Designing a minibinder against an ABM domain-containing protein

Our target is an ABM domain-containing protein from Actinomycetes.

Target sequence: MTRVSVKDQYYTLVNIFETSPEHQHRLIDIWQSLGAADERTGLVSVNAHLSHDGNSVISYIQWRDKAAWEGILVDPGRQERFKEVLTFATFDSIHCEVVYTQRNPKLGEPTIEITEQQDVFTVVEVARTRSKSQQDALLAAVTQPNTVLDATPGYVSHSVHRDFEGEAVVSYSQWESEDAYRAFRAAGDAQDAEPSALDDVDVREYTLKIAYITEATTV

Starting binder sequence: DMKVKEYKIKVVIEDGDKTIYITIRIYIVTYDNIIYIVIFMKIIIEDKKTGIRTTKYFYIFVPVEEEN

Predicted starting complex, target first:
Amino acid sequence: MTRVSVKDQYYTLVNIFETSPEHQHRLIDIWQSLGAADERTGLVSVNAHLSHDGNSVISYIQWRDKAAWEGILVDPGRQERFKEVLTFATFDSIHCEVVYTQRNPKLGEPTIEITEQQDVFTVVEVARTRSKSQQDALLAAVTQPNTVLDATPGYVSHSVHRDFEGEAVVSYSQWESEDAYRAFRAAGDAQDAEPSALDDVDVREYTLKIAYITEATTV
Amino acid sequence: DMKVKEYKIKVVIEDGDKTIYITIRIYIVTYDNIIYIVIFMKIIIEDKKTGIRTTKYFYIFVPVEEEN
Repeated sequence: MTRVSVKDQYYTLVNIFETSPEHQHRLIDIWQSLGAADERTGLVSVNAHLSHDGNSVISYIQWRDKAAWEGILVDPGRQERFKEVLTFATFDSIHCEVVYTQRNPKLGEPTIEITEQQDVFTVVEVARTRSKSQQDALLAAVTQPNTVLDATPGYVSHSVHRDFEGEAVVSYSQWESEDAYRAFRAAGDAQDAEPSALDDVDVREYTLKIAYITEATTV
Repeated sequence: DMKVKEYKIKVVIEDGDKTIYITIRIYIVTYDNIIYIVIFMKIIIEDKKTGIRTTKYFYIFVPVEEEN
């Protein structure tokens, strides 16, 4: 199963596809065919999600390092499949690293897991930043231990990701249910710290559809 | 055995009430005596009055065979 931790230092891609409800499943089909037949040295995991609004797919992909990711630059099969995707979707890619993780202490080990075997409600927040200075300021605020969350019913975990170019901060959070997430948001405690300085924040809700770990060495 | 050279070009275009930021990343990759050219283009359109940004991302793959 996929693990999210600061210590693993994976080269992480958050790939955001914008599409429409009638085409959303086509993106998932592409990863199903890719994952089964396309083993790569240094690919660690693939985790594809459907947005609840039907307009987006996010893939959360872990590579051992940047050089492993660069191997896709010489893969013409992936290029042909991606060309098909661009006929019905747009694409954005955030290359990032995990800089903070927190997991509800009632769940035992602090390691975050992404797995199809658990029916969790996933929330992904993408905050676009205009400079490394703005990114650093946001990171300082969002990488502090949050004891309110530890006491919140239905909180599972969250992880914070730094875009390498200073252009985004991504938060990936897990909740036991949509109701638990909505109750937390309705309580409103996080809203009193929402300055207008962050003007480009996208928060969407997702269901994990595909998660697998690839073995880098044994085909 | 894989050699990667990365080039980044940034362009800023002012167009009335919009600012357009273009980032072009060019990878020149040598692998097994074949040269590959891979280009990523990111376009950000920002409304100057609201600060709202729209982002588009383009991916171009151009395999170039080595001549011997």

The structures and binding effects we discuss are all model predictions, so experiments might tell a different story.

We begin with two binder mutations, E6S and Y27M. E6 forms a salt bridge with target K66, while Y27 rests against target W69 and L73. Predicted binding is reduced. The model cannot place this candidate reliably, and either mutation could be responsible.

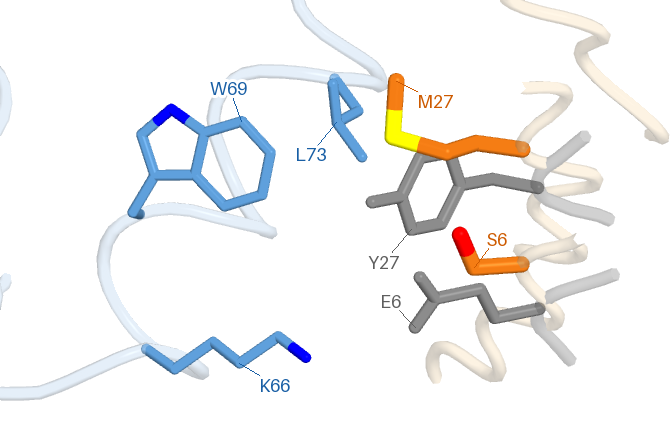
E6S and Y27M near target K66, W69 and L73, with old side chains gray, new ones orange and target residues blue. Throughout, dashed lines are the polar contacts of just the one model drawn; the description keeps to bonds found in a majority of the models.

Next comes T50K, in a binder loop where the threonine makes no lasting contact with the target. Predicted binding is essentially unchanged. The lysine finds no partner either, and although binder R53 gains a salt bridge to target D200, we keep the parent sequence.

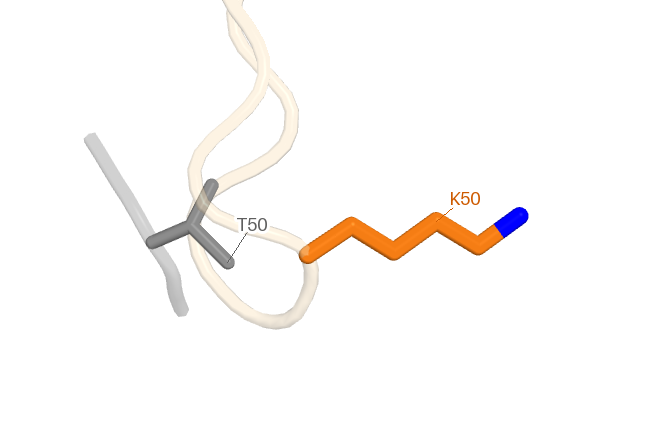
T50K, with the old binder laid onto the new pose and no target residue close enough to draw.

Now consider Y57N, on the binder's fourth strand, where the tyrosine lies against target F91 and D92. The modelled interface improves. The asparagine touches target L86 and F91 and hydrogen bonds to the F91 backbone, while binder F40 picks up target F82. A short amide probably suits this spot because it can satisfy an exposed backbone group on the target's strand. We carry Y57N forward.

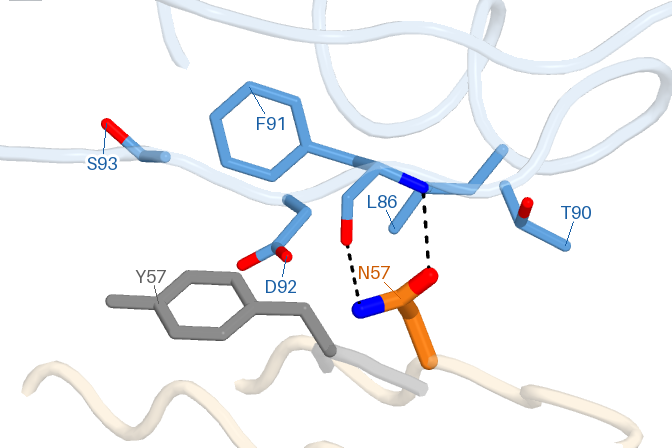
Y57N with target L86, T90, F91, D92 and S93.

M2F changes a loop methionine at the binder's N-terminus that sits on target helix residues E70, G71 and V74. This candidate is expected to be a weaker binder. Phenylalanine touches the same residues, but the distant hydrogen bond from binder Y59 to target Q79 disappears. The rigid ring may shift the binder slightly, although the contacts don't settle the cause.

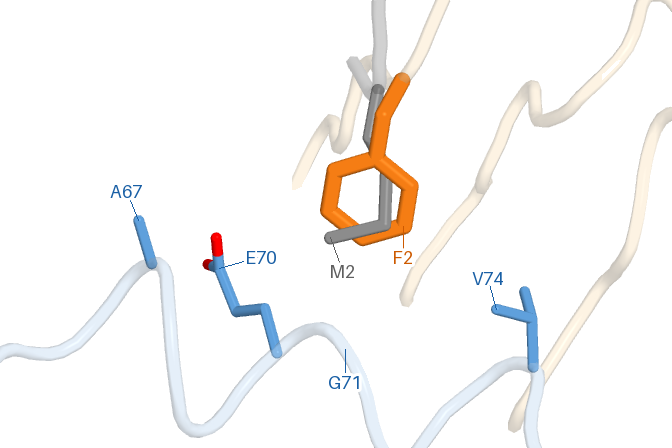
M2F beside target A67, E70, G71 and V74.

Let's pair E6Y with Y27L. Binder E6 bridges to target K66 but also lies near the like charges of E70 and E165, and Y27 covers target W69 and L73. Predicted binding is sharply reduced. No dependable binding arrangement emerges, and again we cannot separate the two mutations.

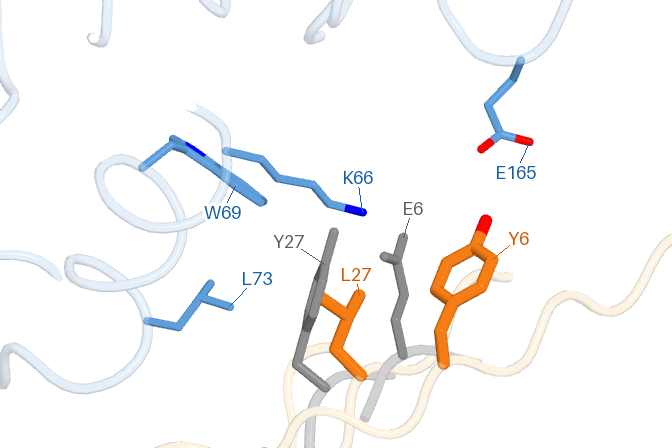
E6Y and Y27L with target K66, W69, L73 and E165.

What about Y27I alone, which replaces the ring lying on target W69 and L73 with a branched aliphatic group? The modelled interface deteriorates badly. The binder's position becomes uncertain, so losing this tyrosine is enough to do the damage. Hydrophobicity alone does not appear to meet the needs of this site.

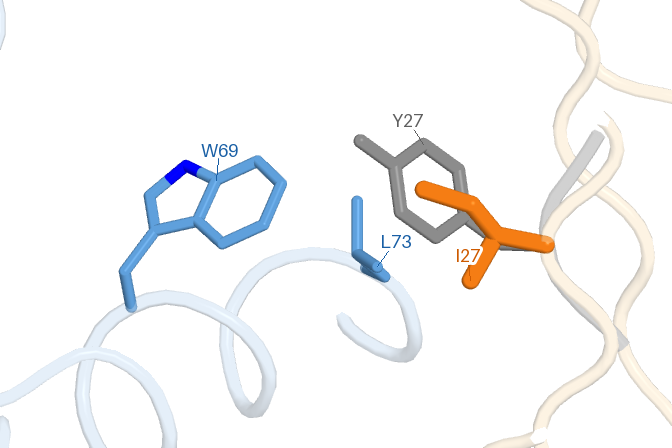
Y27I next to target W69 and L73.

Further along the binder's second strand, V29F replaces a valine nestled against target L73 and V74. We get a candidate that is expected to be a much weaker binder. The model finds no convincing way to dock it, plausibly because there is too little room for a ring between strand and helix.

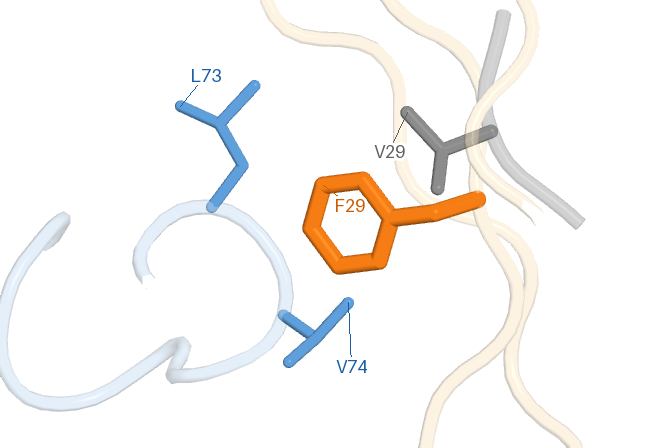
V29F facing target L73 and V74.

Y59F removes the hydroxyl from a binder tyrosine that hydrogen bonds to target Q79 and leans on Q79, F82 and K83. Predicted binding is improved. Phenylalanine keeps that packing without the hydrogen bond, and binder F61 gains contact with target P76. The ring seems to be what matters, and the hydroxyl may cost more to bury than its bond repays. Y59F joins the parent sequence.

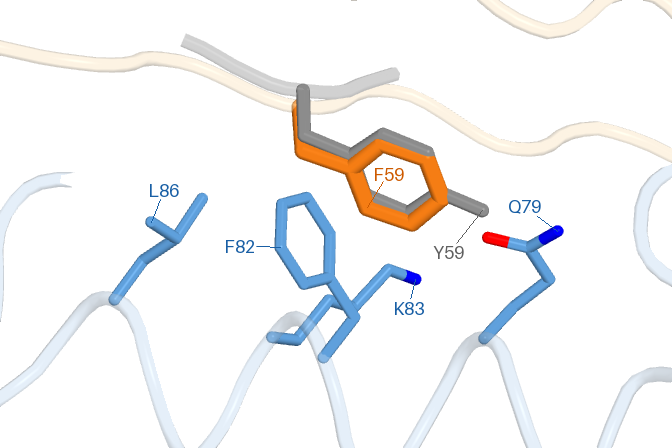
Y59F among target Q79, F82, K83 and L86.

On the binder's third strand, V38L lengthens a side chain that touches target L73. Predicted binding stays about level. Leucine keeps that contact and reaches target Q79 too, but extra hydrocarbon beside a polar residue apparently adds little. The valine stays.

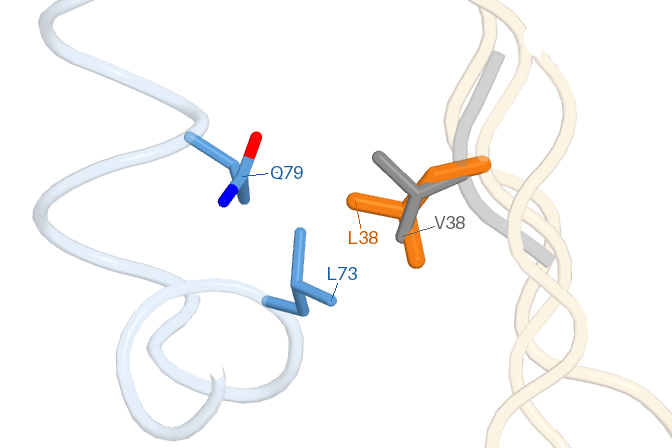
V38L with target L73 and Q79.

With Y27F we take the hydroxyl off the binder tyrosine that meets target W69 and L73. Here the modelled interface deteriorates severely. The ring still touches both residues, but binder R25 loses its salt bridge to target E165, and binder F40 leaves target F82. The hydroxyl may help hold the binder in position, though we see no specific partner for it. Notice that the same chemistry has opposite predicted effects at positions 27 and 59.

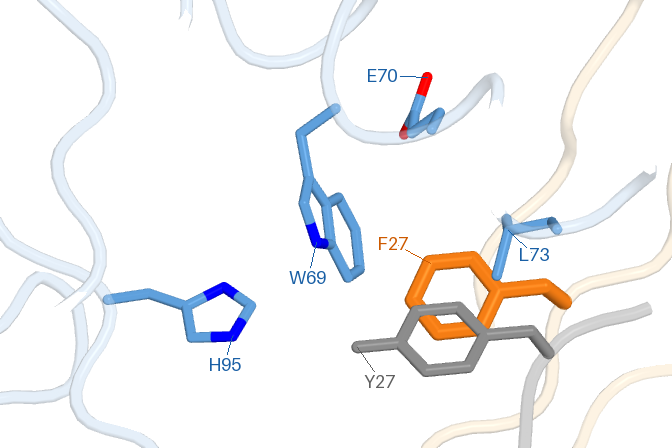
Y27F with target W69, E70, L73 and H95.

We turn to M2V together with F40W. Binder M2 lies along target E70, G71 and V74, and F40, on the third strand, contacts target F82. The pair is expected to give a far weaker binder. No trustworthy complex is predicted. Tryptophan might crowd the interface, or valine might be too short for the helix, and we cannot tell which.

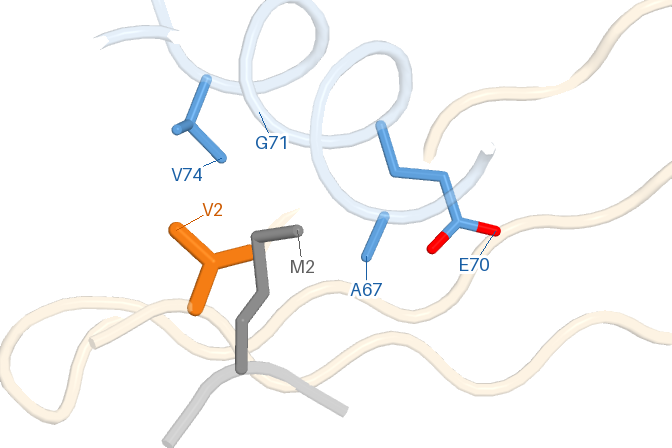
M2V near target A67, E70, G71 and V74.

Another candidate combines Y36R and F40M, replacing binder rings that rest on target V74 and F82, respectively. Predicted binding drops steeply. The arginine only grazes V74 and the methionine only brushes target L73, while binder N57 loses target L86 and T90, and F59 loses K83. Giving up both rings probably loosens the sheet's hold, though neither mutation can be singled out.

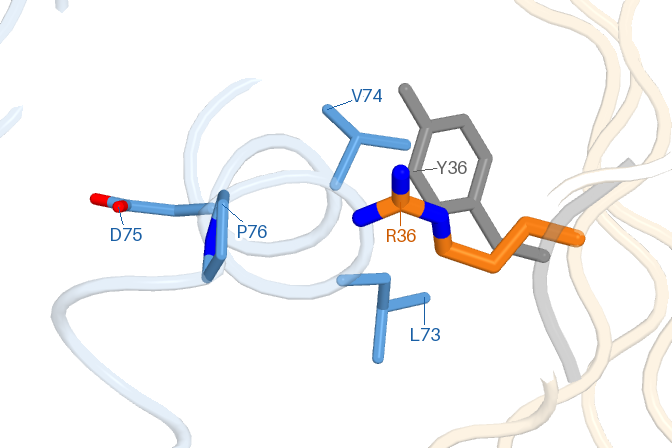
Y36R with target L73, V74, D75 and P76.

Now take V38N with E65P. Binder V38 touches target L73, whereas E65, near the C-terminus, has no consistent target contact. This combination is expected to be a stronger binder. The asparagine stays against L73 and adds a hydrogen bond to its backbone, while the proline remains unengaged. That bond is an attractive explanation, since leucine offers no such group and brings no predicted gain, but the proline could contribute indirectly. Both mutations go forward.

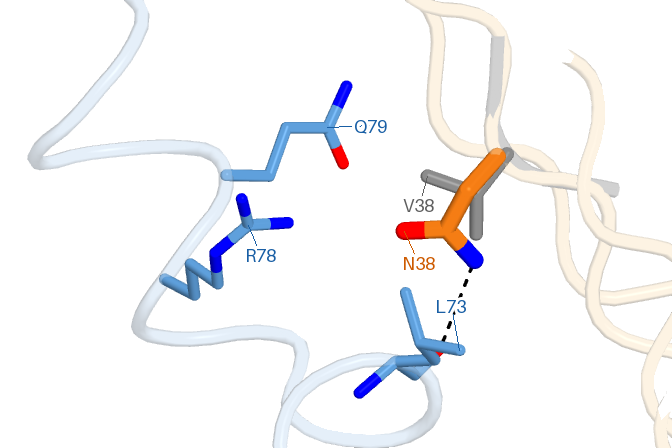
V38N with target L73, R78 and Q79.

Y36F and P63Q also arrive together. Binder Y36 sits on target V74, and P63, on the fourth strand, has no regular partner on the target. The modelled interface improves. Phenylalanine holds on to V74, and the glutamine lightly touches target P76. A plain ring may suit the nonpolar valine better, but the contacts change too little to assign credit. We add both to the parent sequence.

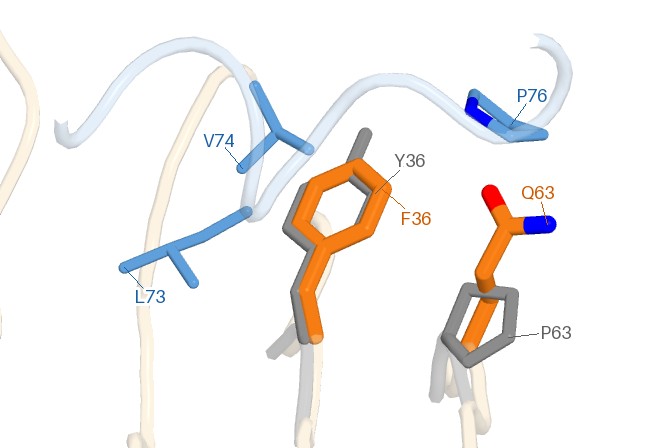
Y36F and P63Q with target L73, V74 and P76.

V29A and T55D alter a binder valine on target L73 and V74 and a threonine on target T90. There is no appreciable change in predicted binding. Alanine just skims V74, aspartate keeps the T90 contact, and binder V4 now reaches target L73, perhaps making up for the smaller side chain. We keep neither mutation.

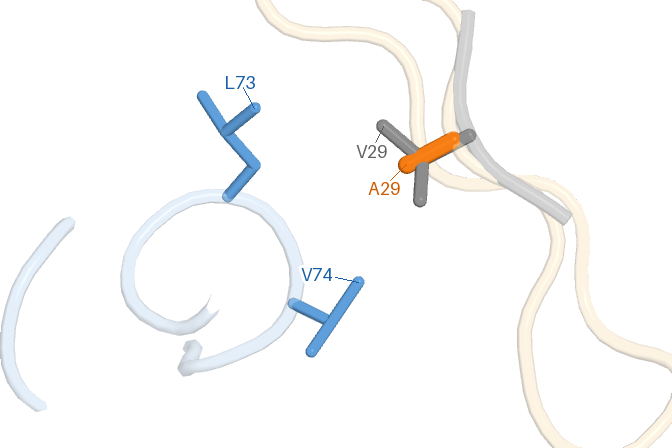
V29A opposite target L73 and V74.

The best design therefore carries Y36F, V38N, Y57N, Y59F, P63Q and E65P. It is expected to be a much stronger binder than the starting sequence, and its interface is modelled with confidence.

Final binder sequence: DMKVKEYKIKVVIEDGDKTIYITIRIYIVTYDNIIFINIFMKIIIEDKKTGIRTTKNFFIFVQVPEEN

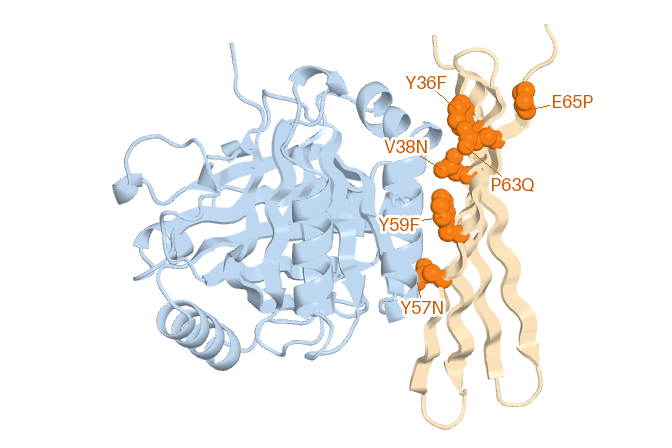
The whole final complex, with the target pale blue, the binder pale orange and side chains that differ from the start as orange spheres.

So what does this target want? The predictions favor a binder sheet that covers target W69, L73 and V74, with tyrosine specifically at binder position 27, a small side chain at 29 and an aromatic ring at 36. They favor phenylalanines at binder positions 40 and 59 against target F82, with F61 beside target P76 and Q79. Asparagine at 57 hydrogen bonds to the target backbone at F91, and asparagine at 38, tested only alongside E65P, does so at L73. Around this core, the final model pairs binder E6 with target K66, and basic binder residues with target D92, E165 and E167, though none of these salt bridges is tested alone.

The predictions argue against replacing binder Y27, even with phenylalanine, and against putting phenylalanine at 2 or 29. Replacing F40 also looks risky, although that evidence comes only from paired mutations.